Interviewer: What chemical problem does this site pose? The target is a helix-turn-helix domain-containing protein from Bifidobacterium, and the binder is an antibody Fv.

Designer: The patch has little grease and a lot of polarity. Small serines and an alanine lie beside exposed backbone, with lysines, arginines and acids scattered around them. A binder has to pair those charges, hydrogen-bond to the backbone, and find what little nonpolar surface there is.

Interviewer: Here are the sequences, numbered straight along each chain rather than by an antibody scheme.
Target: MDSMKYSATVAKRVDKALSSAKFSVSEASEKSGIPRVTLTRRLRYPASSPFTVRELHQIAEAIGCDVSEFFIRDKKS
Starting antibody, heavy then light: VH: QVQLKESGPGLVAPSQSLSITCTVSGFSLTRSKISWIRQPPGKGLEWLGVIYLKSNADYNSAFLSRLSISKDNSKSQVFLKMNSLQTDDTAIYYCVRLSGPGFDVWGAGTTVTVSS VL: DVLMTQTPLSLPVSLGDQASISCRSSQSLDKGDIHPYLEWYLQKPGQSPQLLIYKVSDRASGVPDRFSGSGSGTDFTLKINRVEAEDLGLYYCFQARSRPWTFGGGTKLEIK

Folding the sequences together gives this model.
Amino acid sequence: MDSMKYSATVAKRVDKALSSAKFSVSEASEKSGIPRVTLTRRLRYPASSPFTVRELHQIAEAIGCDVSEFFIRDKKS
Amino acid sequence: QVQLKESGPGLVAPSQSLSITCTVSGFSLTRSKISWIRQPPGKGLEWLGVIYLKSNADYNSAFLSRLSISKDNSKSQVFLKMNSLQTDDTAIYYCVRLSGPGFDVWGAGTTVTVSS
Amino acid sequence: DVLMTQTPLSLPVSLGDQASISCRSSQSLDKGDIHPYLEWYLQKPGQSPQLLIYKVSDRASGVPDRFSGSGSGTDFTLKINRVEAEDLGLYYCFQARSRPWTFGGGTKLEIK
């Protein structure tokens, strides 16, 4: 999986986590400390504006989920 | 198969505390969000709060000072506690699963009457 | 708090009619955001509510396609193409854009 596709998949998982927990982008921005325009760009244009690891951690803390839910894991063993 | 079942005291005196237990079955509480919603007699629905996977909760600000929601994952139970009840707290109290779509599975509700 | 206003309060119909229920929010549910958290619930007589529609227009699992949702901004509509007896009851719109999450006052769908 190339890095742009990986970033898009991570952003899809963040989006699903926000919608499942019923957080608007505005509420997620306020609780995470990520500026709303930045959060919107991460969600809409993840290939050119990918989430940073710090931002993923901030979101997970804000909405009360495990940051590992945002990462894709290859099969092991 | 998927069920939520509320158990409460039925009748509560004014100024006392309410405790309701929601027991879930057919799904894991460790991967589910649970909300409490109430319905006063002949009236509409009122959201009280939600508890998330890490036991963090959001509350309706109108109840913030007297409401707490907690859970015990190992017992598959969610708890509602509300202090300082008055007669207008009389309602059916529902525990409800919050999923990606929304409030997708509701308990049957438990009626709480606040009266001397 | 976001106020959700439903009209009409009572909607008498004949079986087979089309029905339309309006929900108006005091604030936009989609401005500056990606997902409109607008849902519709049905409470049949003597039952708990059940989810019908989420994200304005997506039908919940098992909901017949005669139910459709639409709208944007502050104005939302639930339509029932051909009302059946099992559709009778109280309909509630719901917003989760902003805490506290709030329901509309309800619309009773009933036989003429």

Designer: One caution: structures and rankings alike are computed guesses at interface quality, and no experiment stands behind them. A mutant becomes the parent only when it is predicted to be better.

Interviewer: Begin with heavy N56T, in the second heavy CDR. N56 only grazes target I63 and G64. True or false: the mutant outperforms the parent?

Designer: True, it is predicted to outperform it, so T56 is carried forward. T56 itself merely brushes target G64. The changes are next door: heavy Y52 leaves target A21 and rests on G64, heavy K54 gains a backbone-to-backbone hydrogen bond with G64, and the light R99 side chain reaches the backbone of A21. My inference is that the benefit comes through these neighbours, though the contacts don't show why threonine would prompt it.

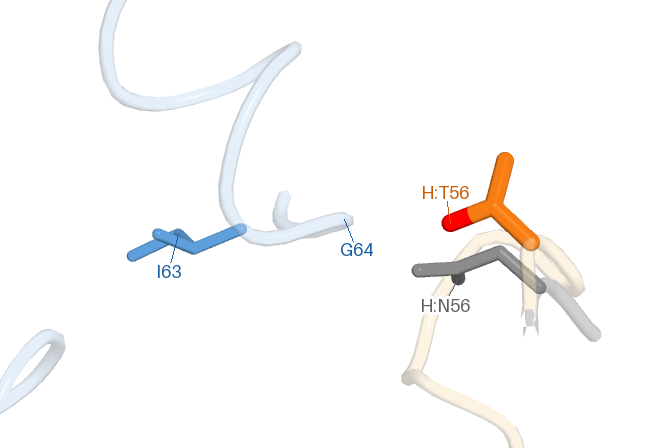
Close-up of heavy N56T beside target I63 and G64, with the old side chain in gray, the new one in orange and the target's residues in blue. These views use one predicted model apiece and draw its polar contacts as dashes; only those that persist from model to model count as bonds in the text.

Interviewer: Next, two light-chain substitutions together, D33E/S98K. D33, in the first light CDR, lies against target S24 and V25 and hydrogen-bonds to the backbone of V25. S98, in the third, just grazes target E27. Do they make the association less stable?

Designer: No, the association is predicted to become more stable, and both substitutions join the parent. E33 keeps what D33 had and adds hydrogen bonds to the side chain and backbone of target S26. A longer side chain with the same charge plausibly allows that extra reach. K98 still only grazes E27, despite the opposite charge. The two arrive together, so the credit can't be divided.

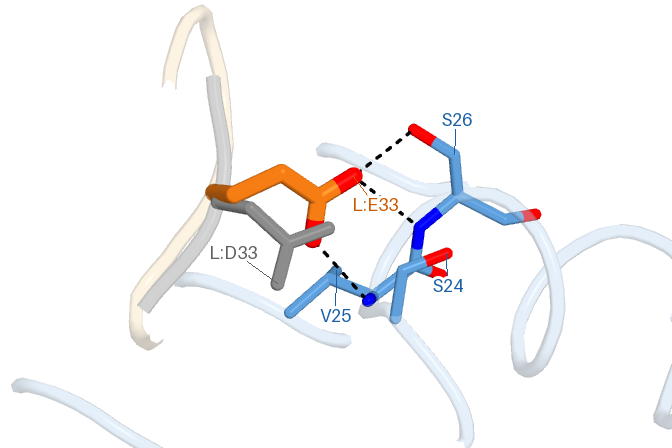
Close-up of light D33E beside target S24, V25 and S26.

Interviewer: Now heavy T56F with light G32P. T56 has that faint touch on target G64, and the backbone of G32 hydrogen-bonds to target R36. If I introduce both, does binding go down?

Designer: Yes, it drops sharply in the prediction, and the parent stays. F56 does gain contact with target K31 and I63, but P32 loses its hold on R36. In the third heavy CDR, L98 leaves target A21, and G100 and P101 lose their backbone hydrogen bonds to target K22. The new aromatic contact probably doesn't repay those losses; which substitution causes them is unresolved.

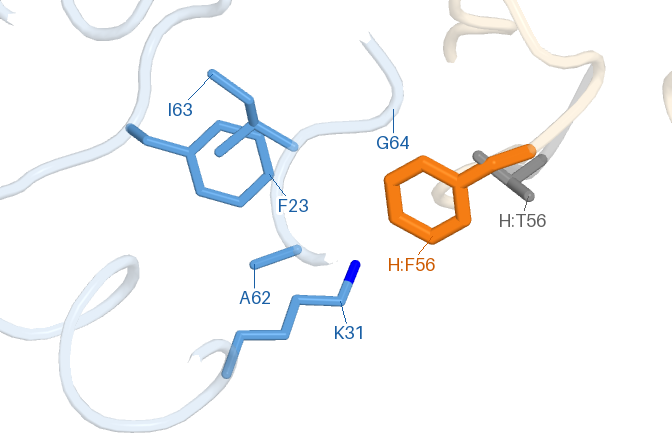
Close-up of heavy T56F near target F23, K31, A62, I63 and G64.

Interviewer: Heavy T56K/L98S, then. L98 sits against target A21 and K22. Would this make the binder better?

Designer: Probably not; it looks much worse in the prediction. K56 hydrogen-bonds to the backbone of target A62, and S98 to the backbone of target S20. However, S98 gives up the nonpolar contact with A21, and the G100 and P101 bonds to K22 vanish again. A small polar side chain likely can't replace leucine's greasy surface, though K56 may share the blame.

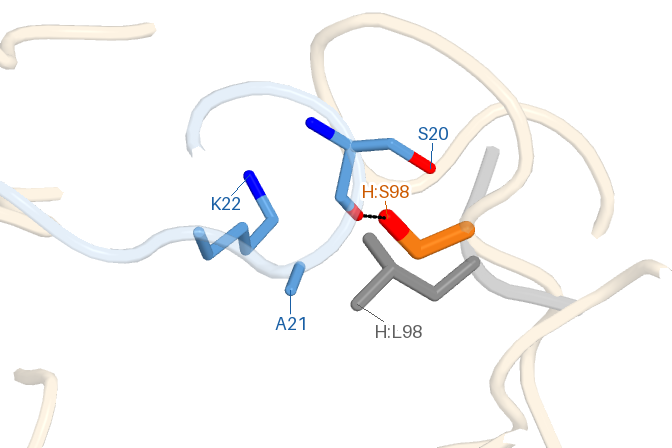
Close-up of heavy L98S beside target S20, A21 and K22.

Interviewer: Would heavy L98F alone be preferred over the parent? It stays nonpolar, and L98 has the same two neighbours, target A21 and K22.

Designer: No, the parent is predicted to bind far better. F98 still rests against both residues, so the direct contact survives. What goes is the support around it: the G100 and P101 bonds to K22, and the backbone bond between heavy L53 and target G64. The likely reason is size, with the bulkier ring disturbing the loop. This mutant has one substitution, so the penalty belongs to F98.

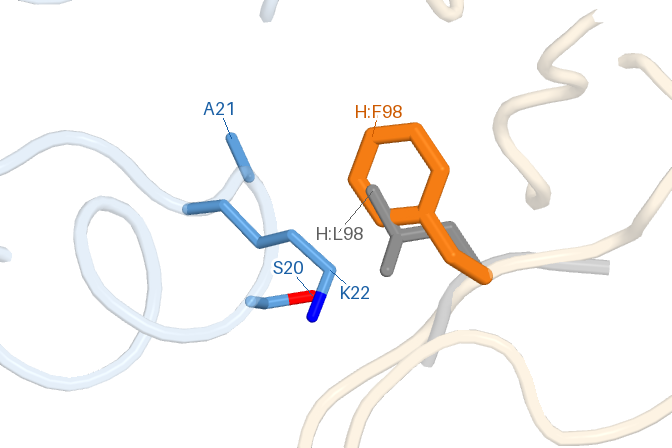
Close-up of heavy L98F beside target S20, A21 and K22.

Interviewer: Heavy P101K with light G32A. The backbones of P101 and G32 hydrogen-bond to target K22 and R36, respectively. Does the pair confer improved recognition?

Designer: No; predicted recognition is unaffected, so the parent is kept. Both hydrogen bonds go. K101 only skims K22, as might be expected of two like charges, while A32 rests against R36 and heavy Y52 regains target A21. The gains and losses may simply offset each other.

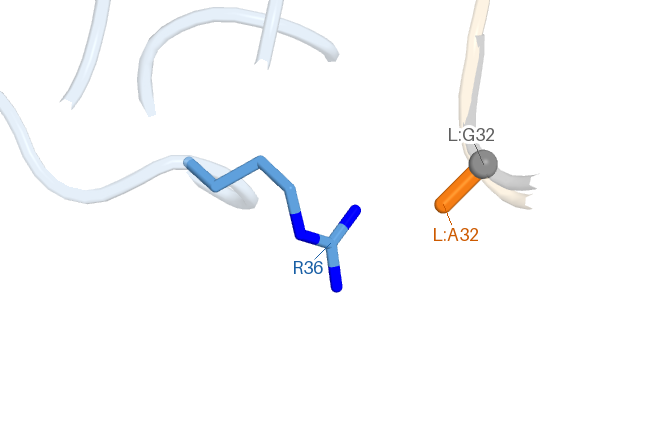
Close-up of light G32A beside target R36.

Interviewer: Light G32I/I34R. G32 has its backbone bond to target R36, and I34 nestles against target V25, L43 and R44. True or false: this mutant outperforms the parent?

Designer: False, it is predicted to underperform badly. R34 forms a salt bridge with target D15 and touches L18, but abandons V25, L43 and R44. I32 just brushes R36. Elsewhere, light E33 loses its bond to the S26 backbone, and heavy L98 leaves A21. One new charge pair probably can't pay for the lost nonpolar contact, though I32 may contribute to the damage.

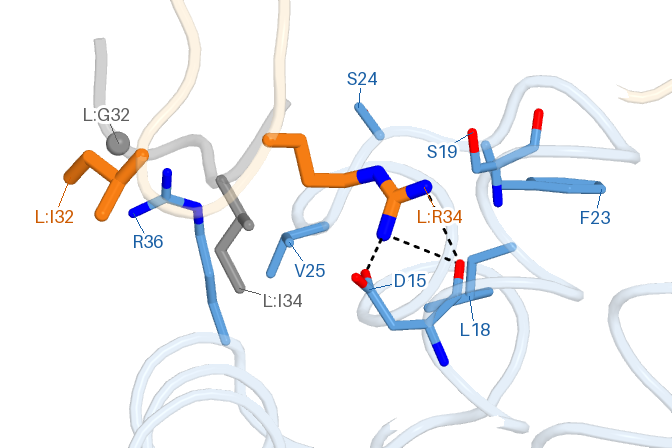
Close-up of light G32I/I34R near target D15, L18, S19, F23, S24, V25 and R36.

Interviewer: Light H35K/R99K. H35 hydrogen-bonds to target D15. R99 is busier: it bonds to the backbones of target A21 and K22, lies on F23, and forms a salt bridge with E27. Do these substitutions make the association less stable?

Designer: Yes, the association is predicted to become much less stable. K99 keeps the salt bridge with E27 and nothing else, while K35 makes no lasting contact with the target. Lysine matches arginine's charge but has fewer groups for hydrogen bonding, which likely explains the loss around position 99. The two effects aren't separated.

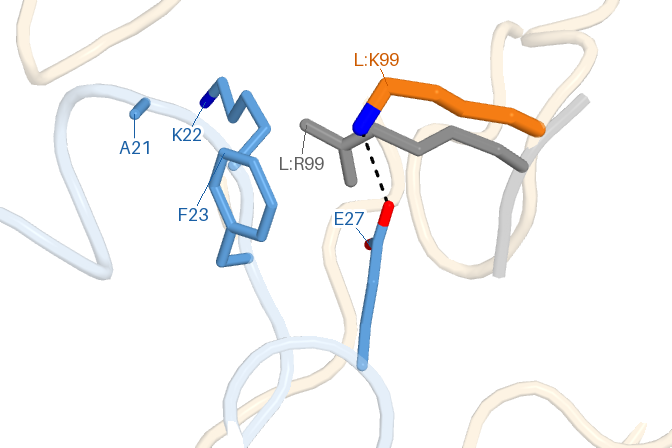
Close-up of light R99K beside target A21, K22, F23 and E27.

Interviewer: Heavy L53Q/L98F. L53 shares a backbone hydrogen bond with target G64, and L98 covers target A21 and K22. Does binding go down?

Designer: Yes, it is predicted to drop, though not as drastically as with F98 alone. Q53 loses the G64 bond and has only light touches on I63, G64, C65 and E69. F98 reaches S20, A21 and K22, yet the G100 and P101 bonds to K22 are missing once more. That again suggests that phenylalanine's bulk upsets the loop.

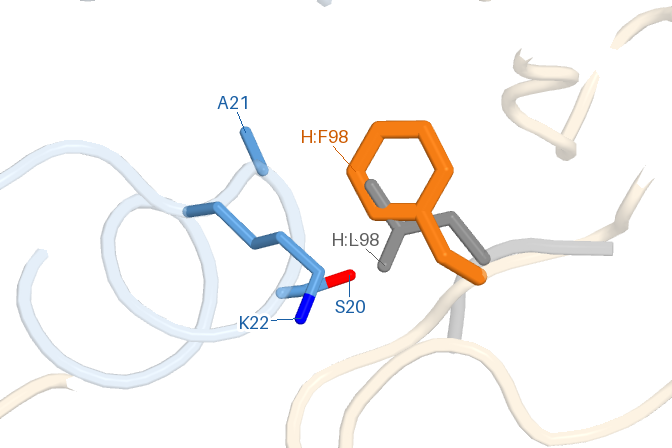
Close-up of heavy L98F, from the L53Q/L98F mutant, beside target S20, A21 and K22.

Interviewer: Heavy L98P by itself, at the same spot over target A21 and K22. Would it make the binder better?

Designer: Probably not; it looks much worse in the prediction. P98 only glances off target S20. Heavy K33 loses its hydrogen bond to S20, and K54 its backbone bond to G64. Two phenylalanines, heavy F103 and light F94, move onto K22 without rescuing it. Proline is smaller and stiffer than leucine, which probably costs both the contact and the loop's shape.

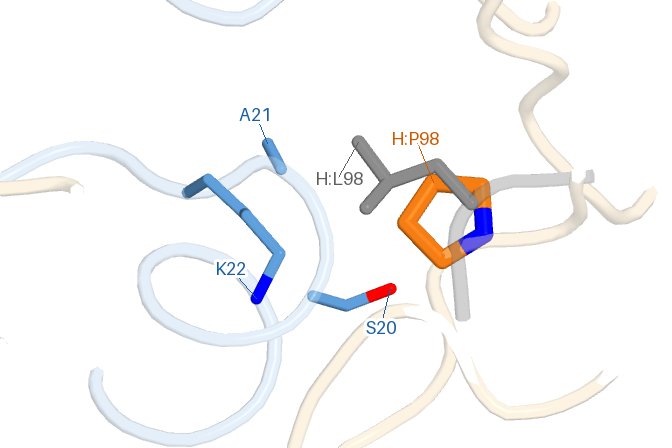
Close-up of heavy L98P beside target S20, A21 and K22.

Interviewer: Try charge instead: heavy L98D with light A96E. Both old residues lie against target K22, and L98 also covers A21. Would this mutant be preferred over the parent?

Designer: No, the parent is predicted to bind far better. Both acids do form salt bridges with K22, but light E39 already pairs with that lysine, so the extra charge is probably redundant. Meanwhile, D98 gives up A21. The pair can't be split.

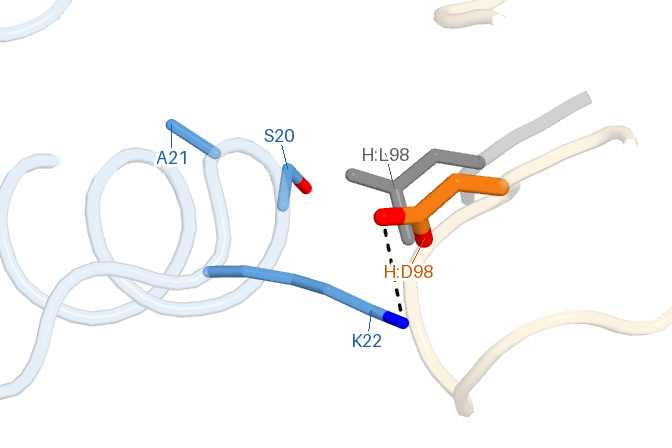
Close-up of heavy L98D beside target S20, A21 and K22.

Interviewer: Heavy L53I/L98P. L53 has the backbone bond to target G64, and L98 the contacts with A21 and K22. Does it confer improved recognition?

Designer: No, recognition is predicted to worsen greatly. I53 loses the G64 bond and just grazes G64 and E69. P98 again barely meets S20, and heavy K33 again lets go of S20. This closely repeats P98 alone, so the proline is a likely culprit, whatever I53 adds.

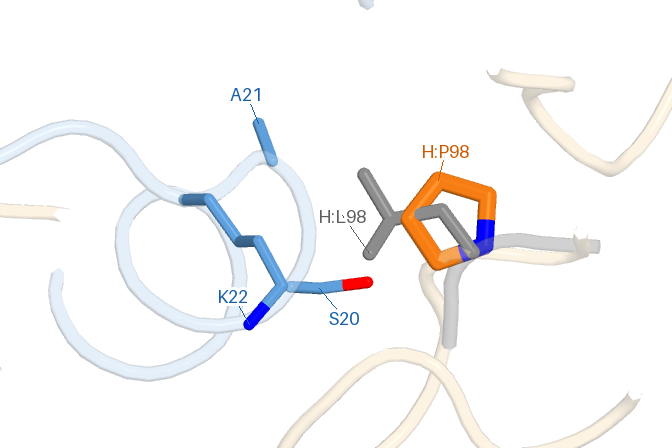
Close-up of heavy L98P, from the L53I/L98P mutant, beside target S20, A21 and K22.

Interviewer: Light R97Y/R99H. The backbone of R97 bonds to target S24, and R99 has its network over A21, K22, F23 and E27. True or false: the mutant outperforms the parent?

Designer: False, it is predicted to underperform by a wide margin. Y97 keeps the S24 bond and adds contact with S26. H99 still hydrogen-bonds to E27, but loses the salt bridge, the A21 and K22 backbones, and F23. Histidine is shorter and usually uncharged, a likely reason for the loss, though Y97 isn't cleared.

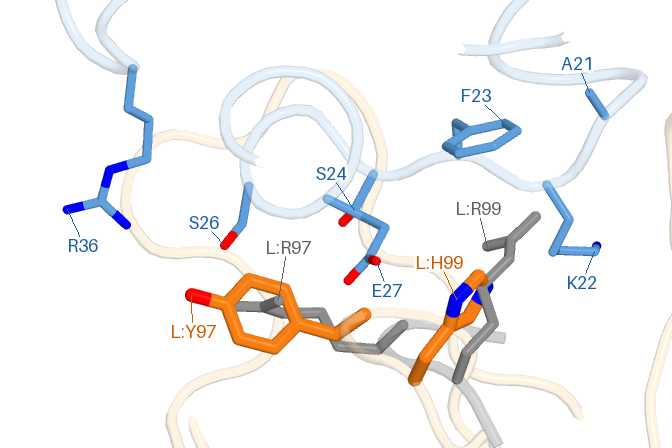
Close-up of light R97Y/R99H near target A21, K22, F23, S24, S26, E27 and R36.

Interviewer: Heavy G100S with light R99M. The G100 backbone bonds to target K22, and R99 holds the same network as before. Is the association less stable?

Designer: Yes, much less stable, by prediction. M99 still lies on F23 and E27, but has no charge for E27 and no hydrogen bonds to offer the backbone. S100 loses the K22 bond and just brushes S19 and S20. Lost polarity at 99 is a plausible cause, with S100 possibly adding to it.

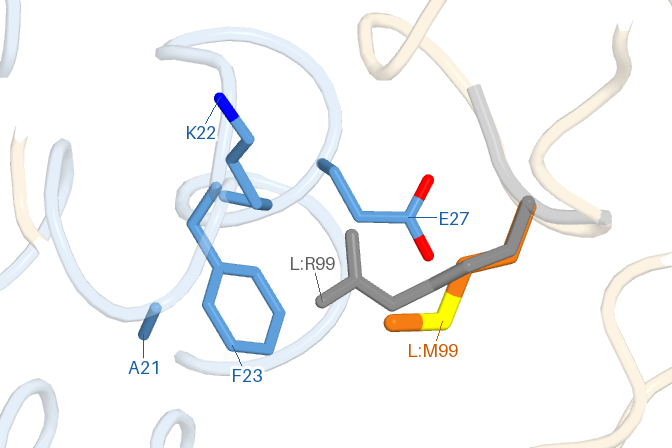
Close-up of light R99M beside target A21, K22, F23 and E27.

Interviewer: Light H35Y/Y37L. H35 hydrogen-bonds to target D15, while Y37 lies across S19, K22, F23 and S24. Does binding go down?

Designer: Yes, a plain drop is predicted. Y35 moves onto S19 and bonds to the F23 backbone, giving up D15. L37 keeps only K22 and S24. Leucine has less surface than tyrosine and no hydroxyl, so thinner coverage is the likely reason, though the two changes are inseparable.

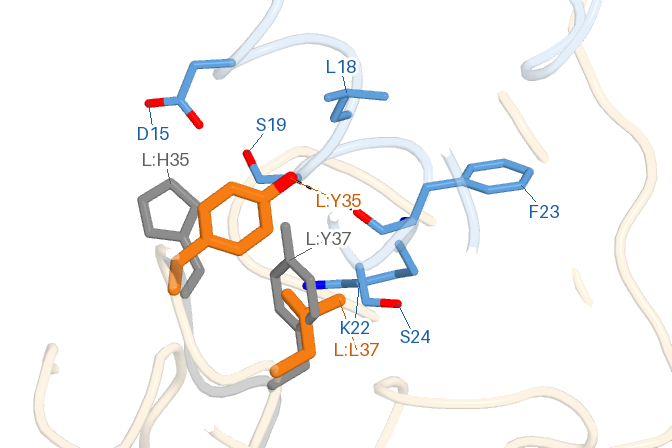
Close-up of light H35Y/Y37L near target D15, L18, S19, K22, F23 and S24.

Interviewer: So which design is best overall?

Designer: The parent with heavy N56T and light D33E/S98K, predicted to be far better than the start.
Best design, heavy then light: VH: QVQLKESGPGLVAPSQSLSITCTVSGFSLTRSKISWIRQPPGKGLEWLGVIYLKSTADYNSAFLSRLSISKDNSKSQVFLKMNSLQTDDTAIYYCVRLSGPGFDVWGAGTTVTVSS VL: DVLMTQTPLSLPVSLGDQASISCRSSQSLDKGEIHPYLEWYLQKPGQSPQLLIYKVSDRASGVPDRFSGSGSGTDFTLKINRVEAEDLGLYYCFQARKRPWTFGGGTKLEIK

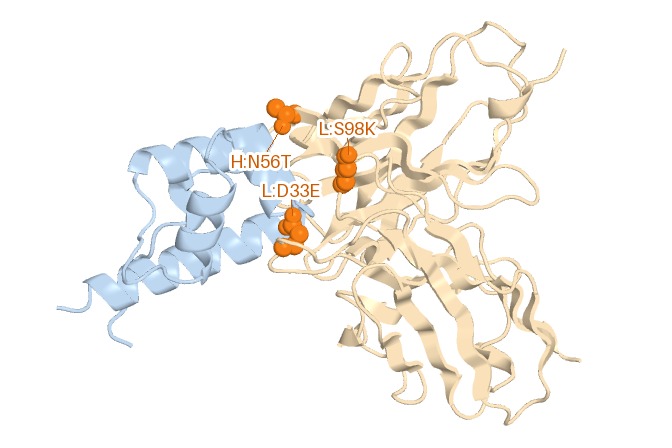
The whole final complex, with the target in pale blue, the binder in pale orange, and the side chains that differ from the start as orange spheres.

Interviewer: What does this target want from a binder?

Designer: The predictions favor a medium-sized nonpolar side chain at heavy 98, over target A21 and K22. Leucine serves; phenylalanine and proline each fail alone, and serine and aspartate fail in company. Light 99 favors arginine, which pairs with E27 and also holds the backbone nearby. Lysine, histidine and methionine all accompany large predicted losses, each with a partner substitution.

At light 33, a glutamate that reaches S26 looks useful, though it arrived with K98. Light 34 appears to want a nonpolar residue against V25 and L43, and light 35 and 37 seem best as histidine and tyrosine; those three rest on paired mutants. Light 32 and heavy 101 look more forgiving, since A32 and K101 together change nothing, but P32 and I32 both appear in poor mutants.

Heavy D58 with target K31, heavy K54 with D66, and light E39 with K22 are charge pairs worth keeping, although none is tested here. Above all, avoid buying a new contact, even a salt bridge, at the expense of the nonpolar contact at heavy 98 or the backbone hydrogen bonds around it.